The target is ferredoxin:thioredoxin reductase.

Target sequence: MNDIEDFIQKSADKNGWALQPDETFLKTVKEGLVKNLETYGYYLCPCREGWGNRFKDRDITCPCDYAEADIKESGNCYCGLFLSKEAAAAGKAPQAIPDLRPDEKYPD

Starting antibody Fv, with heavy (H:) and light (L:) chains each numbered sequentially: VH: EVKLVESGGGLVQPGGSLSLSCAASGFTFDDHAMTWVRQPPGKALEWLALIGSKSYGSTTEYSASVKGRFTISRDNSQSILYLQMNALRAEDSATYYCTRGLIFLIDFAYWGQGTTLTVSS VL: DIQMTQSPASLSVSVGETVTITCRATKNITLGLAWYQQKQGRSPQLLVYAAKPLRDGVPSRFSGSGSGTQFSLRINSLQSEDFGNYYCQHYYRKRYTFGGGTKLEIK

Backbone model:
């Protein structure tokens, strides 16, 4: 059993989302999540810079706090890991979307 | 097929102004963030500005080199991206590219052919 | 601010050789790195996004690698169509930074 596979599938199921259908991209995001788990002890978003502190990074720990709103508006989340079921069923390519994490939440 | 076509380049005197446009087709323009990137002759690429999709309020970001002088905007009804350039300097001479990402805002997957600006007396 | 240092600035090699181009950042950047090829008089073309995945249609002799602050583009068994300029590009907190470029020439 692959722990990352189980985690992303359970996260998608819990939230009513689909997983990224592009196998090459999905593999890259999974590798990023696994590396972040090894480095920080939690699944930090692989497309964002974190503090390396679980409490300060809580909003960008997978699935991030912004995913539901982004998926609702655009059909995919910022990292492209999760899609709405409608977008996945339509075969719609994921959109490039802005990072909605406020600047003040990032390390300085 | 995604297609981006820039126009509006030309010769301008220092301190002058010029507006560039980028006609977009082959995708739902409203749904995508768009960017401008430039390249001075024989030099490296430089990102200039980003404008977000319609659903994210078309928010803008600028590089430090152009902030305050350049304004990015979009006309979603015509699928046109704009760059208004004011207070032009010799170092603004470059080929200007309109771009769109692939999956994230972190890459530039689609490029136009570019339009060239020369700022010279 | 993140600085991107790309090396080498130029490289003169023969068809069939293997080359590696390196991009180093002043801060840790995870998936926010891309590689581009630009041939003379042409627009840049995306080769690698998110550090490793190849864009569809890019030959498998290209590979992206690296993490943290150091990233590489490797070209195995170089072909004549691979000569040109290469750029890395990083995204950080709504800003984009390109490396200075690497000119790959025929020897």

Every structure and outcome here is a computational prediction, not a measurement.

The first candidate, H:p.His32Tyr + L:p.Tyr92Phe + L:p.Arg95Pro, outperforms the starting design in silico and becomes the incumbent. In CDR-L3, L:Phe92 gives up the tyrosine's hydrogen bond to the target's Glu49 but lies along the whole loop from Pro46 to Glu49. H:Tyr32 loses the histidine's contact with target Gln95, and L:95 makes no lasting contact either way. The pose shifts, and L:Asn28 and L:Thr30 gain hydrogen bonds to target Tyr40 and Asn36. No single swap can take the credit.

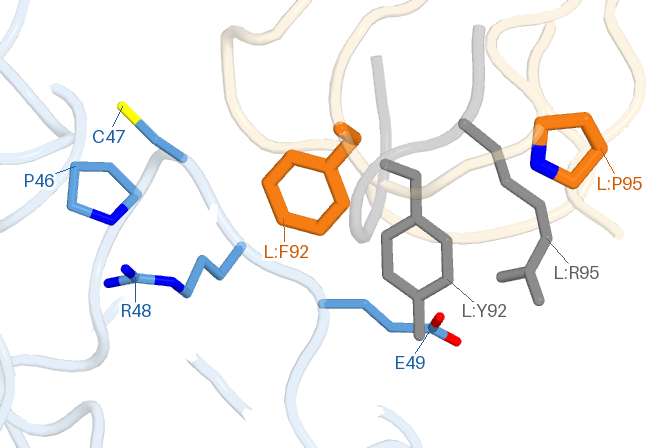
L:p.Tyr92Phe and L:p.Arg95Pro with target Pro46 to Glu49, the old binder overlaid on the new pose; old side chains are gray, new ones orange and target residues blue. Throughout, dashed lines are the polar contacts of just the one model drawn; a bond that most other predictions lack is treated as absent in the text.

With H:p.Ala33Ile, predicted affinity rises sharply, and the swap is kept. In CDR-H1, the alanine only grazes target Ala96, whereas isoleucine rests against Ala96, Ile97 and Pro98. The larger hydrocarbon side chain probably fills empty space beside this nonpolar stretch. H:Phe104 also gains contact with target Thr28.

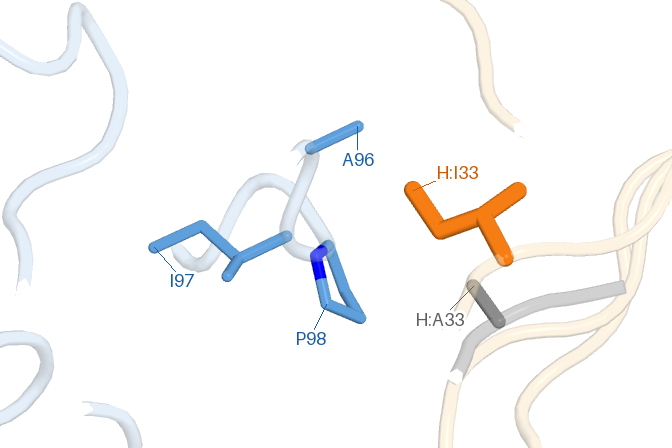
H:p.Ala33Ile beside target Ala96, Ile97 and Pro98.

L:p.Arg93Asn is a far poorer predicted binder than the incumbent. The CDR-L3 arginine forms a salt bridge with target Asp103 and leans on Tyr106. Asparagine has neither its charge nor its reach, which may be why the model cannot place this candidate reliably.

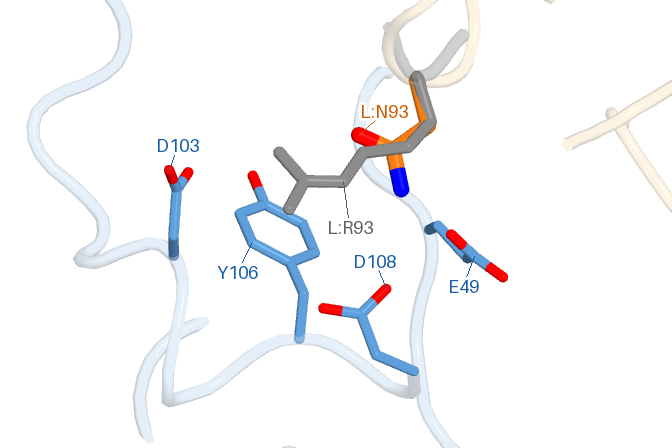
L:p.Arg93Asn overlaid on the earlier pose, with target Glu49, Asp103, Tyr106 and Asp108.

H:p.Gly101Glu ranks much lower. Both residues merely brush target Ala96, so the visible changes lie elsewhere: H:Phe104 leaves target Phe25 and Thr28, and L:Arg93 switches its salt bridge from Asp103 to Glu49. Added bulk and charge in place of a flexible glycine may disturb how CDR-H3 sits.

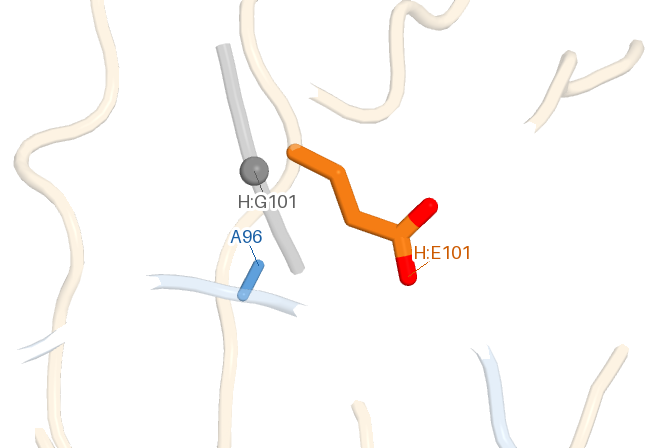
H:p.Gly101Glu beside target Ala96.

H:p.Ile33Asp + H:p.Phe104Arg + L:p.Ala50Leu is much less likely to bind, by the model, and yields no trustworthy pose. In the incumbent, H:Ile33 covers target Ala96 to Pro98, H:Phe104 sits against Phe25, Thr28, Val29 and Cys47, and L:Ala50 skims Thr28. Burying charges on these largely nonpolar patches would be costly, though the swaps cannot be judged separately.

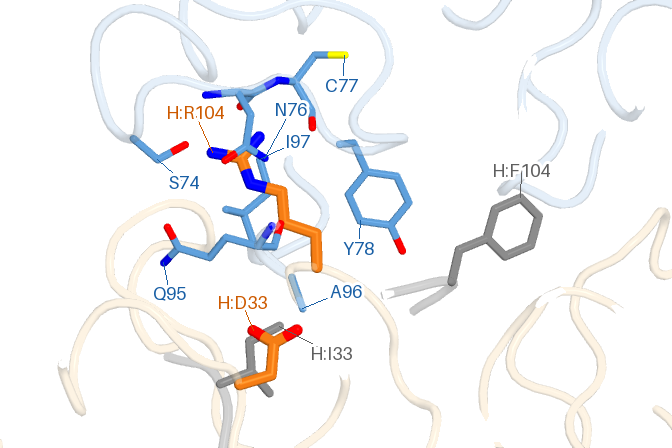
H:p.Phe104Arg and H:p.Ile33Asp overlaid on the earlier pose, with target residues including Tyr78, Ala96 and Ile97.

H:p.Tyr32Gln + H:p.Ile103Phe + L:p.Tyr49Gln ranks about level, so the incumbent stays. In CDR-H3, H:Phe103 trades the isoleucine's packing on target Ala96 for Phe25 and Pro94, with a backbone hydrogen bond to Ala96. H:Gln32 loosens the contact that H:Tyr32 now has with target Gln95, and framework L:Gln49 drops a faint one with Thr24. The gains and losses may cancel, or each may matter little.

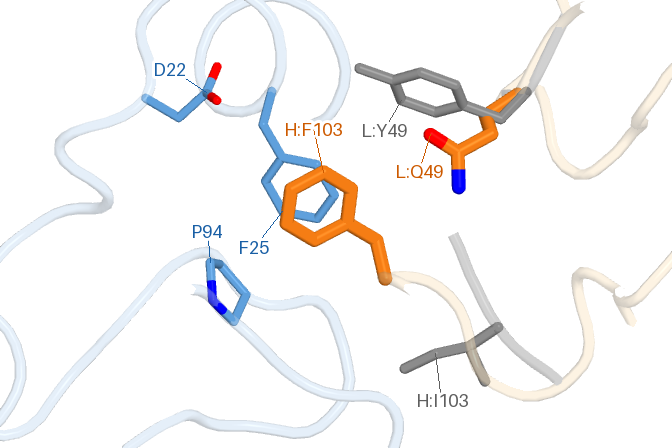
H:p.Ile103Phe and L:p.Tyr49Gln with target Asp22, Phe25 and Pro94, the old binder overlaid on the new pose.

Predicted affinity falls steeply with L:p.Phe92Tyr, which restores the starting residue. Phenylalanine lies against target Cys47, Arg48 and Glu49, while the tyrosine candidate has no dependable pose. Tyrosine did hydrogen-bond to Glu49 in the starting design, so its hydroxyl may be unwelcome only in the shifted arrangement.

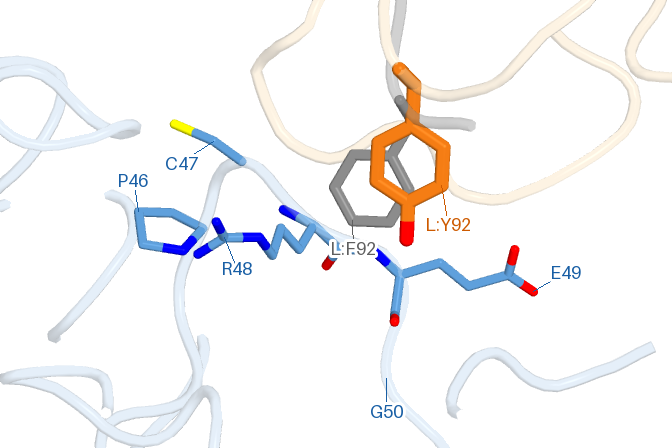
L:p.Phe92Tyr beside target Pro46 to Gly50.

H:p.Leu105Glu underperforms by a wide margin in silico, and its placement is uncertain. This CDR-H3 leucine has no persistent target contact in the incumbent, so lost contacts do not explain the result. A carboxylate may be hard to accommodate near the target's nonpolar residues, or the leucine may support the loop.

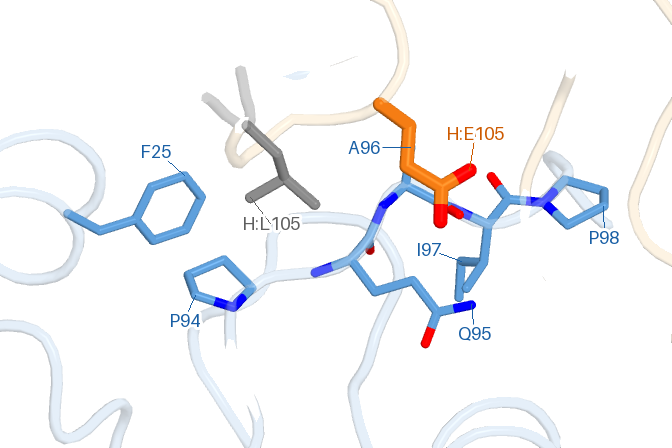
H:p.Leu105Glu overlaid on the earlier pose, with target Phe25 and Pro94 to Pro98.

L:p.Pro53Ser makes a much poorer predicted binder. The CDR-L2 proline rests on target Thr24, and serine instead hydrogen-bonds to Thr28. Meanwhile H:Ile103 loses target Ala96 and H:Phe104 loses Thr28. The new bond apparently cannot replace the proline's packing or rigidity.

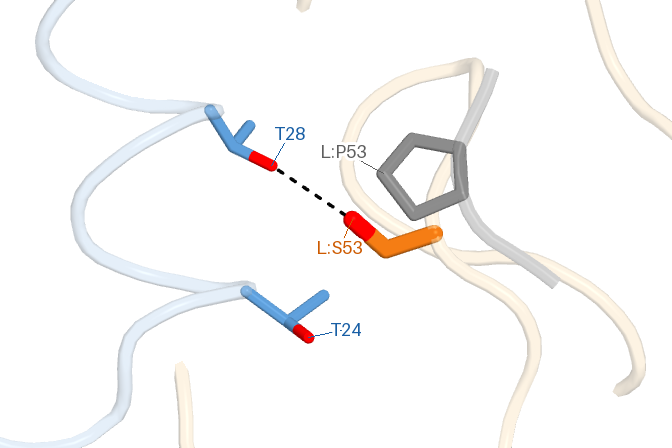
L:p.Pro53Ser beside target Thr24 and Thr28.

The model finds L:p.Leu31Asn far less likely to bind. In CDR-L1, the leucine lies against Glu31 and Lys35 of a target helix; with asparagine, no convincing pose emerges. Charged residues also have hydrocarbon stems, which leucine probably covers better than a polar amide can.

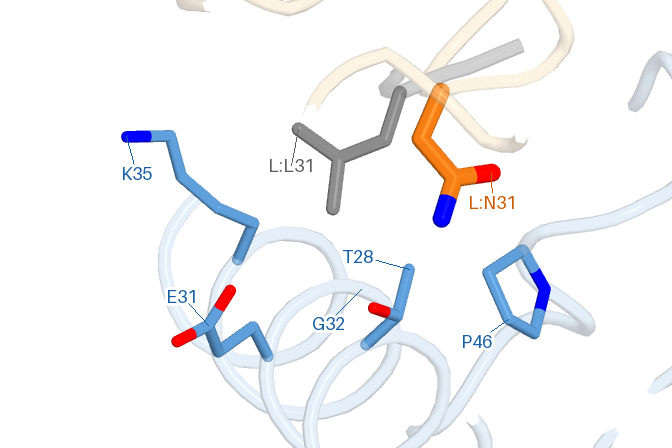
L:p.Leu31Asn with target Thr28, Glu31, Gly32, Lys35 and Pro46.

H:p.Tyr56Phe ranks far below the incumbent. The CDR-H2 ring still meets target Glu73, Ile97, Pro98 and Leu100, but without the hydroxyl its hydrogen bond to Asp70 is gone. H:Ile103 and H:Phe104 also slip off target Ala96 and Thr28, respectively. The hydroxyl thus seems to help anchor the heavy chain.

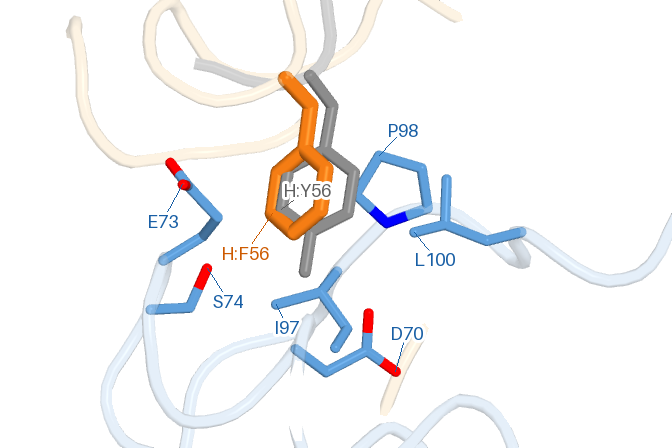
H:p.Tyr56Phe with target Asp70, Glu73, Ser74, Ile97, Pro98 and Leu100.

L:p.Asn28Gln is a better predicted binder and takes over as the incumbent. The longer CDR-L1 amide loses the hydrogen bond to target Tyr40 and hardly reaches that residue. However, L:Thr30 now nestles against target Asn36, and L:Leu31 moves from Glu31 to Thr28 and Gly32. A better seating of the loop may outweigh the losses, which include the L:Lys52 salt bridge to target Glu31 and the H:Phe104 contact with Thr28.

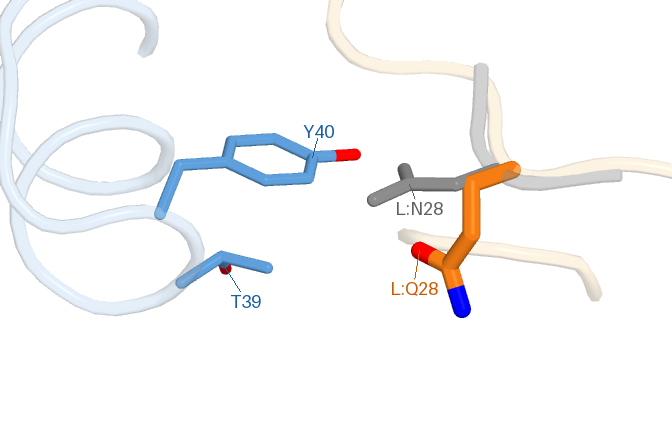
L:p.Asn28Gln beside target Thr39 and Tyr40.

H:p.Leu102Ser leaves predicted affinity essentially unchanged and is not adopted. Neither residue holds a contact with the target, which suggests that this CDR-H3 side chain contributes little.

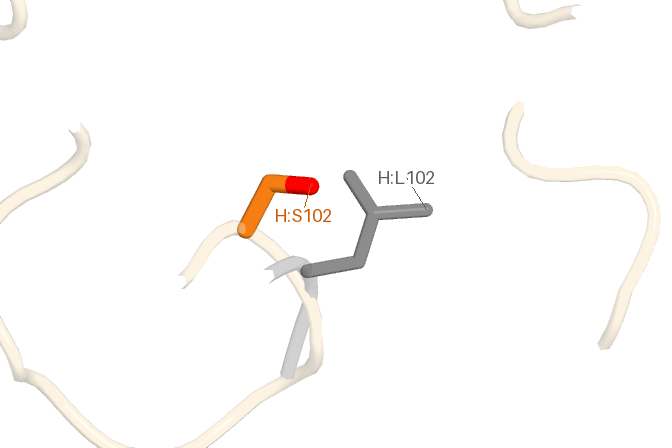
H:p.Leu102Ser, with no target residue near enough to draw.

H:p.Gly52Asn + H:p.Phe104Pro + L:p.Thr30Gly underperforms in silico. H:Asn52 firms up a faint contact with target Pro98, while H:Pro104 trades Phe25, Val29, Cys47 and Cys79 for Gly80 and Pro94. L:Gly30 loses the threonine's packing on target Gly32 and Asn36 and its hydrogen bond to Asn36, keeping only a light touch on Pro46. Either trimmed side chain could account for the drop, though no swap is isolated.

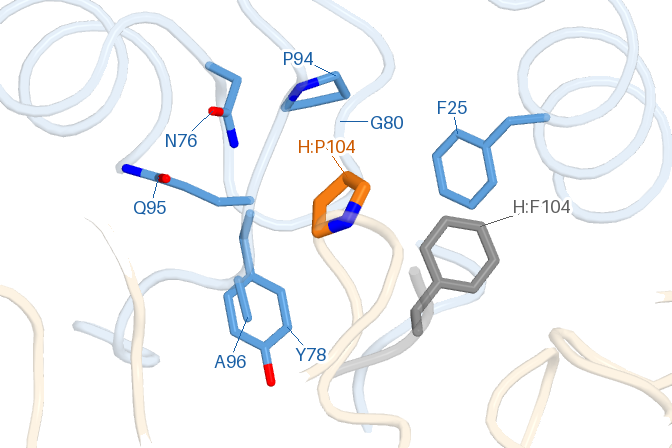
H:p.Phe104Pro with target residues including Phe25, Gly80 and Pro94, the old binder overlaid on the new pose.

For H:p.Ile103Glu + H:p.Asp107Pro + L:p.Thr30Gly, predicted affinity falls a long way. H:Glu103 moves from target Ala96 to Ala93 and makes a backbone hydrogen bond with Gln95, H:Pro107 loses a marginal contact with Pro94, and L:Gly30 again lets go of Asn36. The shared glycine swap is a suspect, but so are the new charge and the proline in CDR-H3.

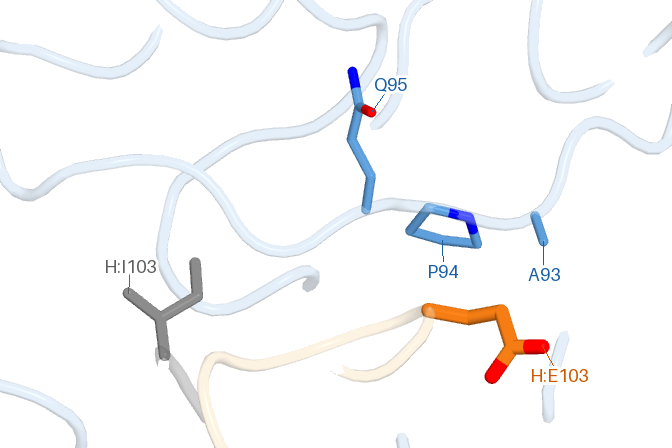
H:p.Ile103Glu with target Ala93, Pro94 and Gln95, the old binder overlaid on the new pose.

H:p.Leu102Ser + H:p.Ile103Phe + H:p.Phe104Pro performs on a par with the incumbent in silico and is set aside. H:Ser102 grazes target Pro94, and H:Phe103 reaches Phe25 while its backbone bonds to Ala96. H:Pro104 loses target Val29 and Cys47 but keeps Phe25 and Cys79, adding Gly80 and Pro94. Proline is therefore tolerated in this setting, perhaps because the neighboring ring makes up some nonpolar coverage.

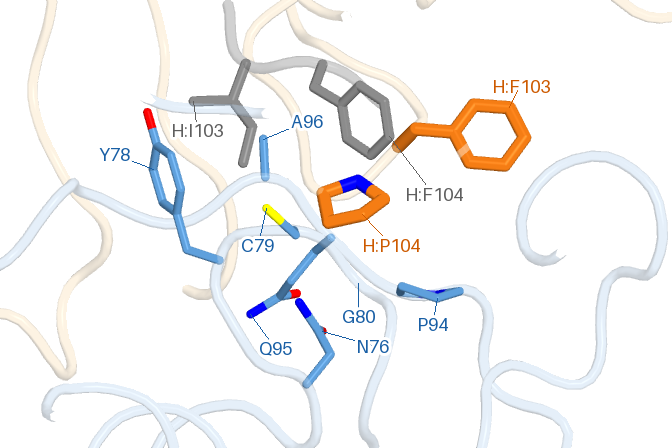
H:p.Phe104Pro and H:p.Ile103Phe with target residues including Cys79, Gly80, Pro94 and Ala96, the old binder overlaid on the new pose.

H:p.Ile103Phe alone ranks about the same, and the incumbent remains. The side chain exchanges target Ala96 for Pro94, apparently one nonpolar contact for another of similar worth.

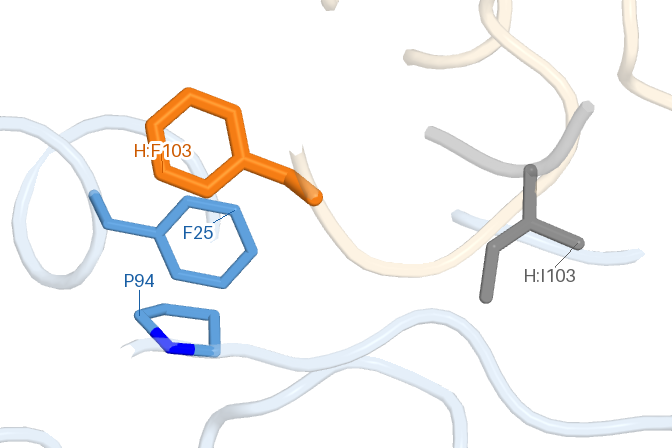
H:p.Ile103Phe with target Phe25 and Pro94, the old binder overlaid on the new pose.

The best design overall carries H:p.His32Tyr + H:p.Ala33Ile + L:p.Asn28Gln + L:p.Tyr92Phe + L:p.Arg95Pro. It is a far better predicted binder than the start, with a confidently modelled interface.

Final sequence: VH: EVKLVESGGGLVQPGGSLSLSCAASGFTFDDYIMTWVRQPPGKALEWLALIGSKSYGSTTEYSASVKGRFTISRDNSQSILYLQMNALRAEDSATYYCTRGLIFLIDFAYWGQGTTLTVSS VL: DIQMTQSPASLSVSVGETVTITCRATKQITLGLAWYQQKQGRSPQLLVYAAKPLRDGVPSRFSGSGSGTQFSLRINSLQSEDFGNYYCQHYFRKPYTFGGGTKLEIK

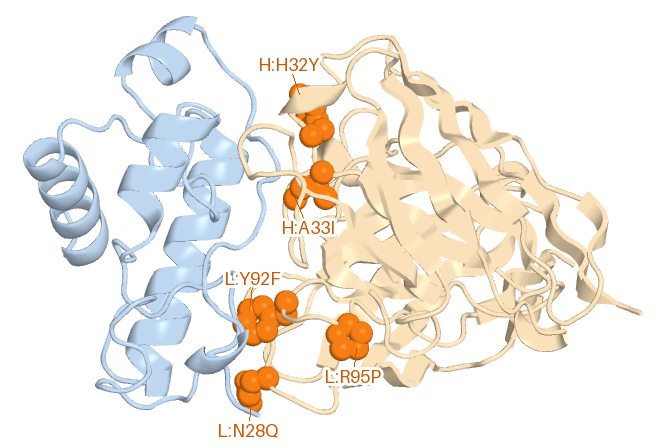
The final complex, with the target pale blue, the binder pale orange and side chains that differ from the start as orange spheres.

The predictions favor nonpolar coverage of the target's Ala96 to Pro98 stretch, with isoleucine at H:33 and tyrosine at H:56, whose hydroxyl also reaches Asp70. In CDR-H3 they favor glycine at H:101, isoleucine or phenylalanine at H:103, and leucine at H:105. Phenylalanine at H:104 covers the patch around target Phe25 and Cys79, although proline can serve alongside H:Ser102 and H:Phe103.

On the light chain, they favor phenylalanine at L:92 against target Cys47 to Glu49, and arginine at L:93 for Asp103 and Tyr106. Along the target helix spanning Thr28 to Asn36, they prefer L:Leu31, L:Pro53 and probably L:Thr30, with glutamine nearby at L:28.

They argue against glutamate at H:101 or H:105 and, less certainly, against charges at H:33, H:103 and H:104. They also disfavor trading the packing at L:31, L:53 or L:92 for a polar group, since a chance to hydrogen-bond does not by itself raise predicted affinity.